The binder covered a mostly greasy face of its target, an FAD-dependent pyridine nucleotide-disulfide oxidoreductase from Actinophytocola, or perhaps one domain of it. This face was built from helices and a strand, and charged side chains lay along its rim. Every structure described here was modelled, and whether an edit helped, hurt or made no difference to binding was likewise a computed verdict, not a measurement.

Target sequence: MTTVDVEVVERLLKSEVEDPVVVLLQGQPQVIAAHEQDTEEYRGALFVASRRSLLDQLGDPRDSPPELERIAAILSDMADRLGA

The binder was a minibinder whose two helices, joined by a loop, lay against that face.

Starting binder sequence: SEVEEAKRELPRLIRAIAPLLSQAASYNPEIYKIIAGLAQEIIKQREKKLKKLEKKEKKKKKN

Predicted structure:
Amino acid sequence: MTTVDVEVVERLLKSEVEDPVVVLLQGQPQVIAAHEQDTEEYRGALFVASRRSLLDQLGDPRDSPPELERIAAILSDMADRLGA
Amino acid sequence: SEVEEAKRELPRLIRAIAPLLSQAASYNPEIYKIIAGLAQEIIKQREKKLKKLEKKEKKKKKN
């Protein structure tokens, strides 16, 4: 099961919200602003990745489709393990 | 309580991620670096959330 696919990673990278992060809410990946994690709407959501940390640690993968697929696969595997 | 659930969740997370790190270390150092960096961020965010929950409980007890 591919929880975090390339589309989700691209949405994280292209998002216009402040400090975007990917979280899992009820098994669904969502891209939200980091401060929304502290709201009742996203109570219980599990942090997966932030755009800032991803860019700082791995560089911008948008120009490399194989890199995007690799990151998505890694995040999806990690998300699946978090959701257990 | 939320604090005690968060305390149990952190070691469970580490146990869940450890095999992925071990697999990556066996095959490709570049992939290991990526996974380790992403895993480290998740762990840091969980620790930060736990500390926030602990502060909230202490504040309620004091006042």

On the target, Ile74, Leu75, Met78 and Leu82 offered hydrophobic helix surface, with Leu58 nearby. Phe47 and Val48 supplied a strand edge, and Asp38, Arg70, Asp77 and Arg81 carried charge. In the starting model, binder helix 1 met this surface through Leu13, Ala16 and Leu20, and helix 2 through Ile34, Ile35, Leu38, Glu41, Ile42 and Gln45. This starting design was the first parent sequence.

The first mutant combined L20R + I31L + K52R, and its predicted binding was about level with the parent sequence, which was kept. Leu20 had rested on target Asp77 and Arg81; Arg20 formed a salt bridge with Asp77 instead. Leu31 gained contact with Ile74, and Arg52 paired with Asp38, but binder Ile35 lost Ile74. The new charge pairs may simply have offset the lost hydrophobic contact.

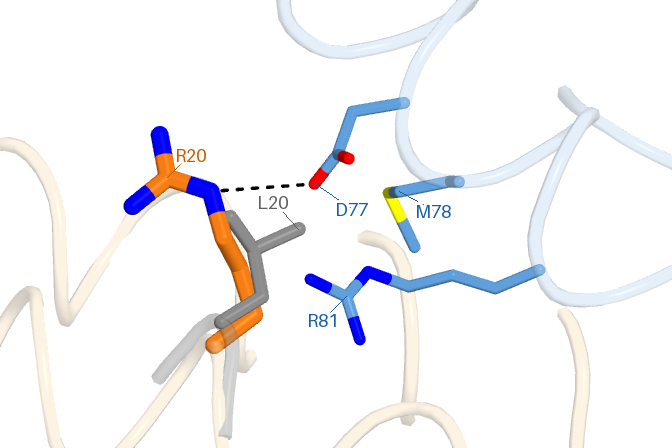
L20R beside target Asp77, Met78 and Arg81, with the old side chain gray, the new one orange and the target residues blue. Only one of the repeated predictions is pictured each time, with dashes for its possible hydrogen bonds; the text goes by what most predictions agree on, which may be fewer bonds.

The next mutant carried E41D in helix 2. Computed binding was essentially unchanged, and the parent sequence stood. Glu41 had lain against target Phe47 and Ser53, and the shorter Asp41 did the same, plausibly because the edit preserved the negative charge.

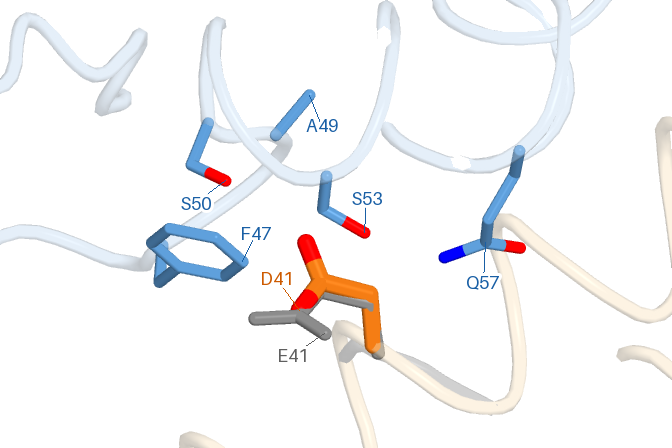
E41D near target Phe47, Ala49, Ser50, Ser53 and Gln57.

L38G followed, at the middle of helix 2. The mutant was predicted to bind worse and was set aside. Leu38 had covered target Met78; with glycine, the model settled on no reliable placement. Glycine has no side chain to fill a hydrophobic site and also loosens helices, which probably explains the loss.

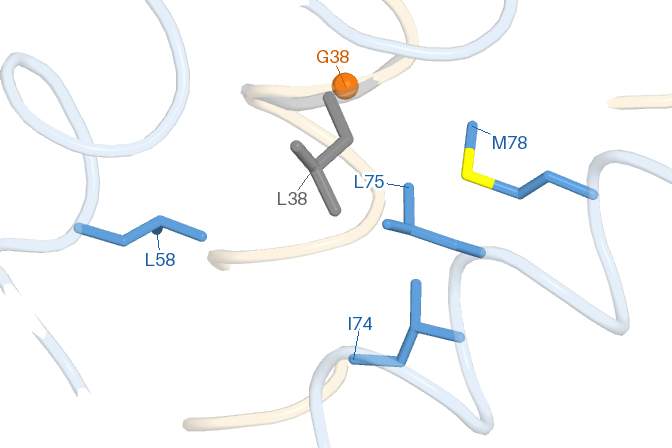
L38G, laid onto the earlier pose, near target Leu58, Ile74, Leu75 and Met78.

L13A + L20I + E41T were then made together. This mutant was a better predicted binder and became the parent sequence. Ala13 kept only a faint touch on target Leu82, Ile20 kept Arg81 but not Asp77, and Thr41 still met Phe47 and Ser53. Elsewhere, binder Ile34 gained Arg70 and Leu38 gained Ile74. Thr41 may have suited Phe47 by removing a charge, but the three edits could not be credited separately.

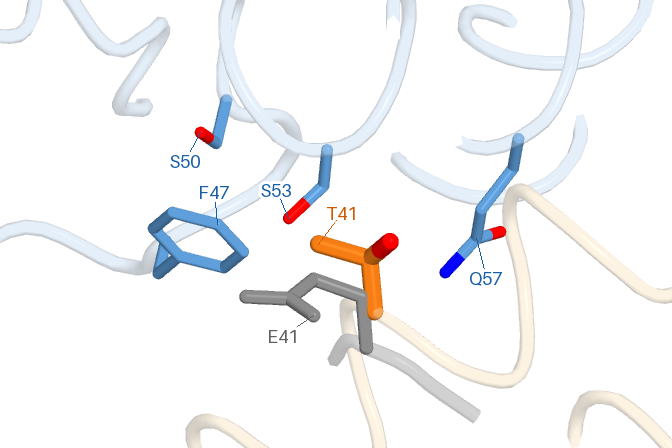
E41T near target Phe47, Ser50, Ser53 and Gln57.

Q45H was tried on this new parent sequence, towards the far end of helix 2. By the model, the mutant was as likely to bind as before, so nothing was carried forward. Gln45 had rested on target Phe47; His45 stayed there and added a hydrogen bond to Gln37. One extra polar contact evidently bought no predicted gain.

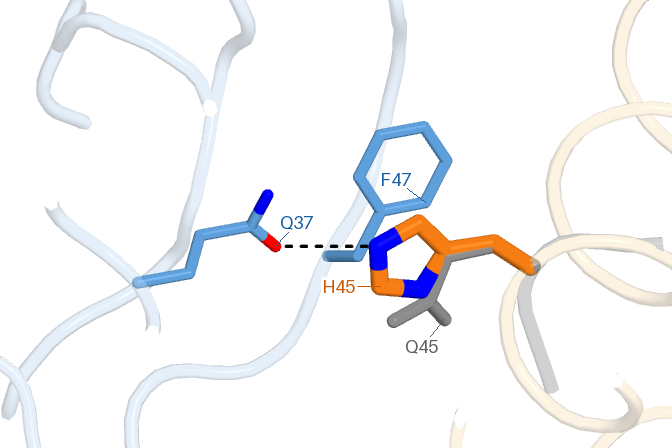
Q45H near target Gln37 and Phe47.

The next mutant joined I42V + Q45R + K52V. It was predicted to weaken binding greatly, and the parent sequence remained. Ile42 had sat among target Val48, Met78 and Leu82, Gln45 on Phe47, and Lys52 in a salt bridge with Asp38. None of the replacements was placed with confidence. Valine at 52 could not have kept the charge pair, though the damage could not be divided among the edits.

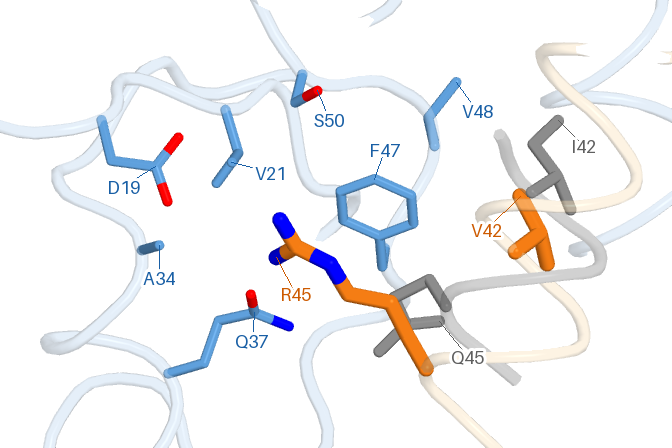
I42V and Q45R near target Asp19, Val21, Ala34, Gln37, Phe47, Val48 and Ser50.

A13F + A16Q + Q45Y came next, and computed binding went down sharply; the edits were dropped. Ala13 had only grazed target Leu82, Ala16 had lain on Arg81, and Gln45 on Phe47. The model gave no dependable position for the new side chains. All three were larger than those they replaced, so crowding was a likely cause, although no single edit was isolated.

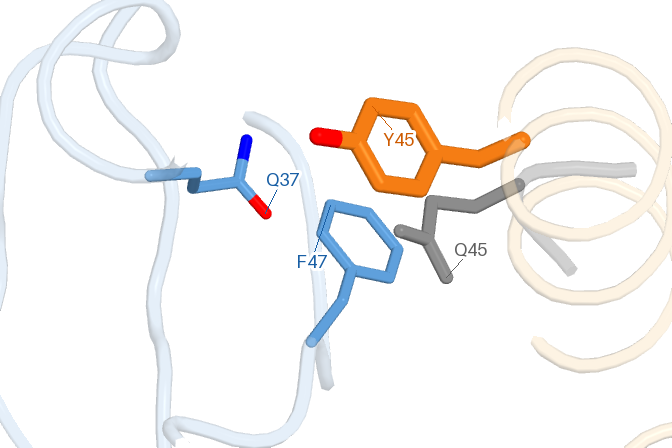
Q45Y, laid onto the earlier pose, near target Gln37 and Phe47.

A16S + I34K + I35V produced a much poorer predicted binder, and the parent sequence was retained. Ala16 had touched target Arg81, Ile34 had filled a site formed by Leu58, Arg70 and Ile74, and Ile35 had met Ile74 and Met78. No trustworthy pose emerged. Lys34 would have put a positive charge among hydrophobic residues and beside Arg70, a plausible but unisolated cause.

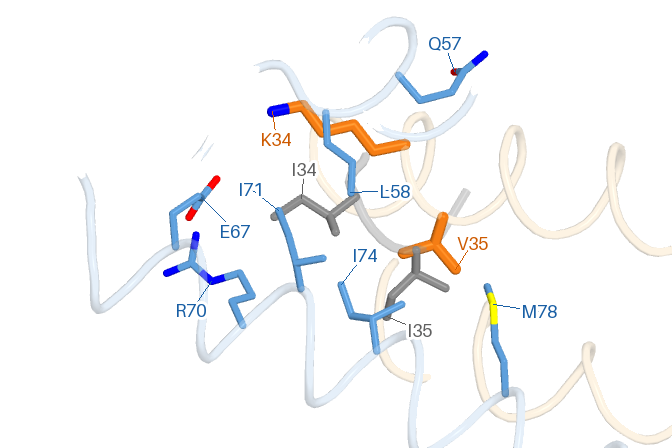
I34K and I35V near target Gln57, Leu58, Glu67, Arg70, Ile71, Ile74 and Met78.

R46P altered a single residue of helix 2. The mutant was far less likely to bind, by the model, and was rejected. The Arg46 side chain had made a hydrogen bond to the backbone of target Phe47. Proline could not replace that bond and tends to break helices, so both the contact and the fold were probably harmed.

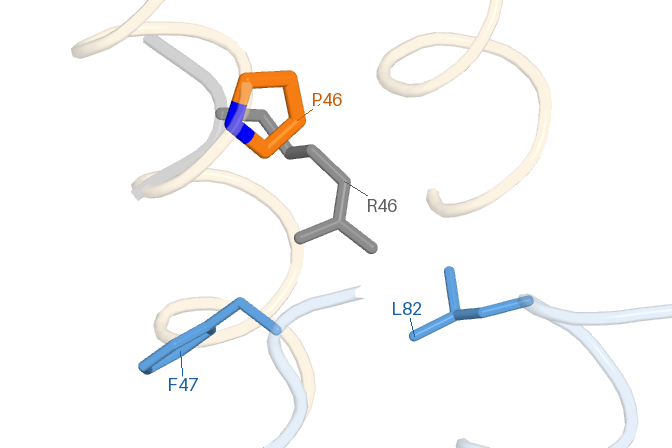
R46P, laid onto the earlier pose, near target Phe47 and Leu82.

Q23E lay in helix 1, away from the target. It was predicted to strengthen binding, and this mutant became the parent sequence. Neither Gln23 nor Glu23 held a steady contact with the target, so the interface did not explain the improvement.

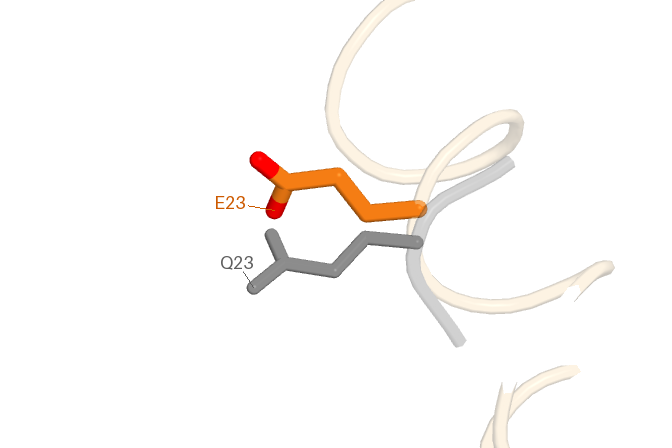
Q23E, with no target residue close enough to be drawn.

R12Q + I34W + I42V were combined next. The mutant was predicted to bind worse, and its edits were not kept. Trp34 reached target Leu54, Gln57, Leu58, Ile71, Ile74 and Leu75, more than Ile34 had, and its backbone hydrogen-bonded to Gln57. Yet Leu38 lost Leu58, Ile74 and Leu75, Val42 lost Val48 and Met78 while gaining Phe47, and Gln12 lost a slight touch on Leu82. The bulky Trp34 may have displaced its neighbours, though the edits were not separated.

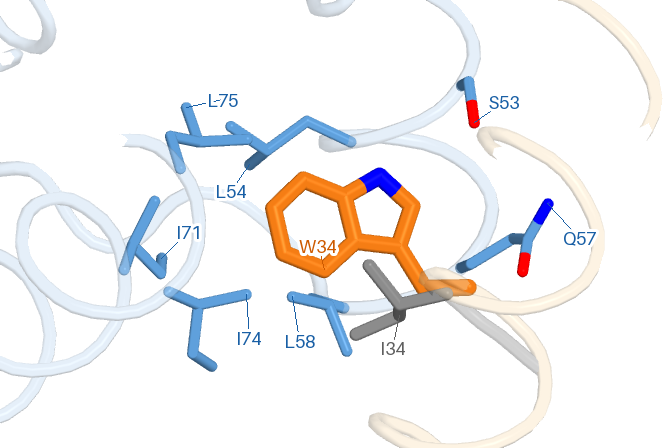
I34W, with the old binder laid onto the new pose, near target Ser53, Leu54, Gln57, Leu58, Ile71, Ile74 and Leu75.

Q45E gave a poorer predicted binder, leaving the parent sequence in place. Glu45 still rested on target Phe47, as Gln45 had, and the backbone of binder Gly37 gained a hydrogen bond to Gln57. A negative charge against an aromatic ring was perhaps less welcome than a neutral amide.

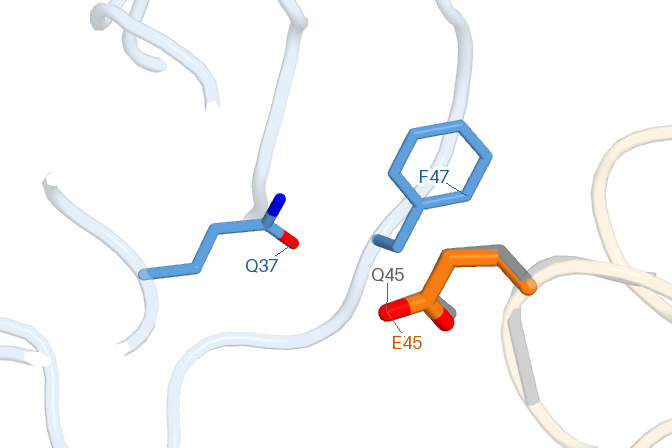
Q45E near target Gln37 and Phe47.

I35A shortened a hydrophobic side chain in helix 2. Computed binding went up, and the mutant became the parent sequence. Ile35 had met target Ile74 and Met78; Ala35 kept only Ile74. Meanwhile helix 1 gained contacts, Ala16 with Leu82, Ile17 with Met78 and Ile20 with Asp77, while Glu2 lost its salt bridge with Arg43. The smaller side chain may have made room for helix 1 to settle.

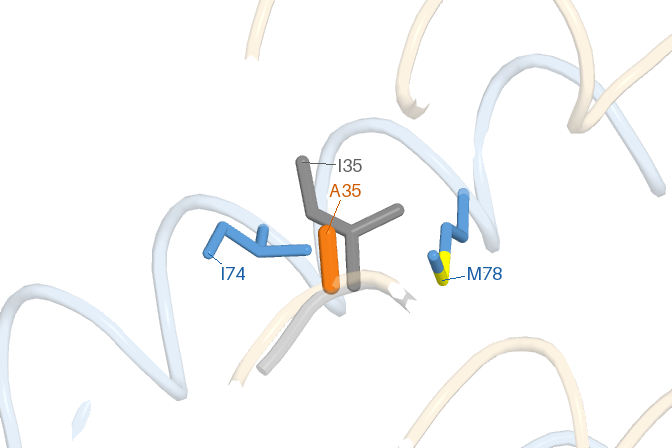
I35A near target Ile74 and Met78.

N28S fell in the loop between the helices. It was predicted to weaken binding severely and was discarded. Neither Asn28 nor Ser28 held a steady target contact, so the contacts left this large drop unexplained.

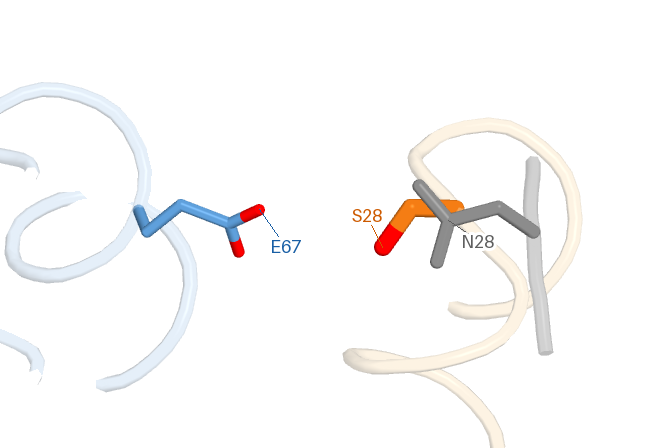
N28S, with the old binder laid onto the new pose, near target Glu67.

L38F returned to the middle of helix 2. The mutant was predicted to bind far worse, and the parent sequence was kept. Leu38 had touched target Leu58, Ile74, Leu75 and Met78; Phe38 kept only the last two. Binder Ile17 also lost Met78, and Ala35 lost Ile74. The wider aromatic ring probably fitted poorly there.

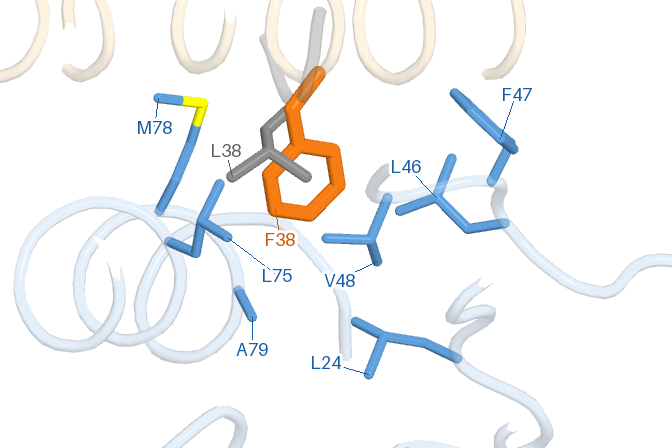
L38F, with the old binder laid onto the new pose, near target Leu24, Leu46, Phe47, Val48, Leu75, Met78 and Ala79.

I31L + G37H + L38F gave another far poorer predicted binder, and none of the edits was adopted. Ile31 had rested on target Arg70, Gly37 had come close to Gln57, and Leu38 had held its four hydrophobic partners. The new side chains had no reliable placement. L38F had been strongly unfavorable alone, which may account for much of the result; the other two edits remained unresolved.

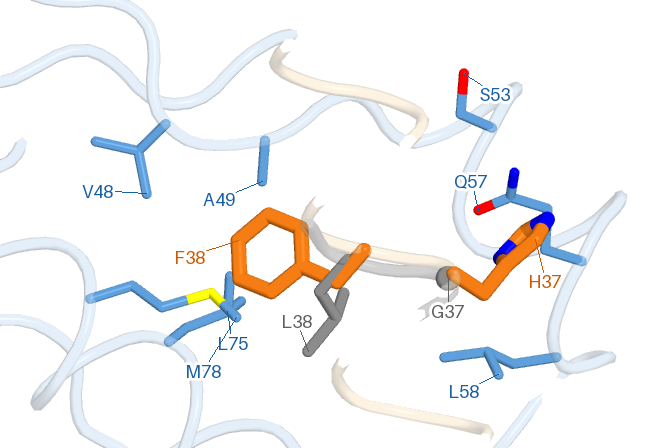
L38F and G37H, laid onto the earlier pose, near target Val48, Ala49, Ser53, Gln57, Leu58, Leu75 and Met78.

Q45H was then repeated on the current parent sequence. This time the mutant was less likely to bind, by the model, and was not kept. His45 again touched target Phe47 and hydrogen-bonded to Gln37, but binder Ala16 lost Leu82. The added hydrogen bond apparently did not repay the change.

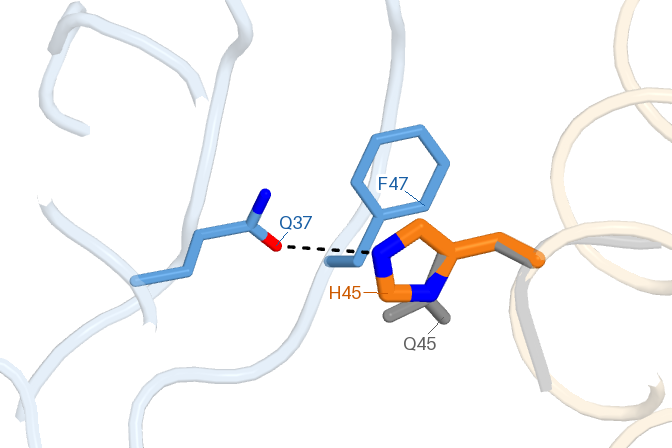
Q45H, in the later parent sequence, near target Gln37 and Phe47.

The last mutant carried Q40G + T41D + E57L. Its predicted binding was much weaker, so the parent sequence stood. Gln40 had hydrogen-bonded to target Gln57, which Gly40, lacking a side chain, could not do. Asp41 exchanged contact with Phe47 for hydrogen bonds to Ser53 and Gln57, and position 57 touched nothing steadily before or after. Ala16 also lost Leu82. The lost Gln40 bond may have contributed, but the edits were not tested apart.

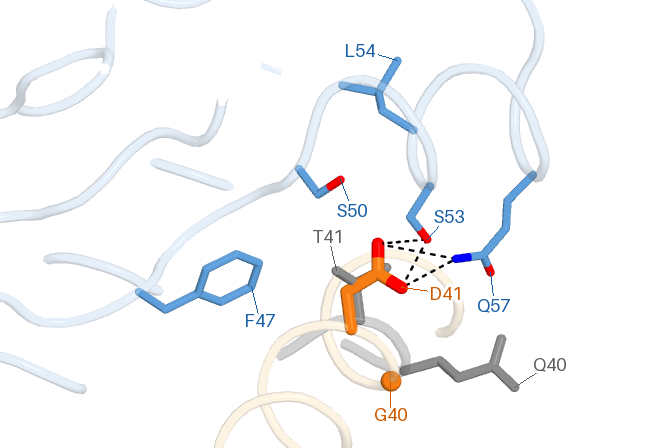
T41D and Q40G near target Phe47, Ser50, Ser53, Leu54 and Gln57.

The overall best design therefore combined L13A, L20I, Q23E, I35A and E41T, and was a far better predicted binder than the starting design.

Final binder sequence: SEVEEAKRELPRAIRAIAPILSEAASYNPEIYKIAAGLAQTIIKQREKKLKKLEKKEKKKKKN

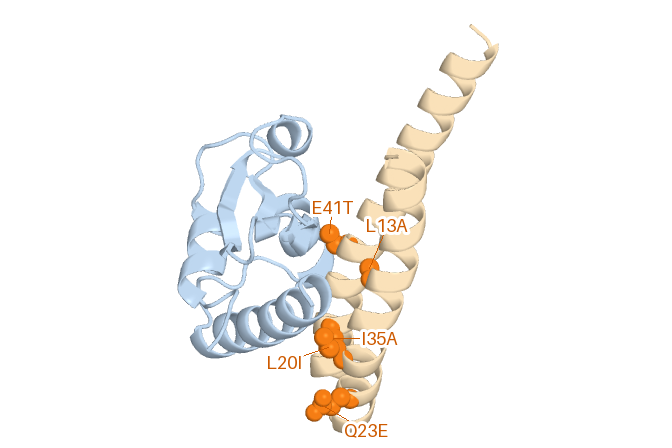
The whole final complex, with the target pale blue, the binder pale orange and the side chains that differ from the start as orange spheres.

Taken together, the predictions favored a binder that met the Ile74, Leu75 and Met78 surface with close-fitting aliphatic side chains. Leu38 was the clearest case, since both glycine and phenylalanine were unfavorable there. Position 35 favored small alanine. Isoleucine remained the best choice found at 34 and 42, though its alternatives were tested only in combinations. Along helix 1, alanine at 13 and 16 and isoleucine at 20 belonged to the best design, again without isolated tests.

Near Phe47, the predictions favored neutral Gln45 over glutamate, while histidine gave no benefit. Thr41 was favored only as part of a group. Arg46 suited the strand backbone, and proline there was to be avoided. Gln40 was worth keeping for its bond to Gln57, with less certainty. Glu23 and Asn28 were also worth keeping, although their contacts did not show why. In general, the predictions warned against bulk or charge forced into the hydrophobic centre, and against assuming that an added hydrogen bond or a larger contact area would improve binding.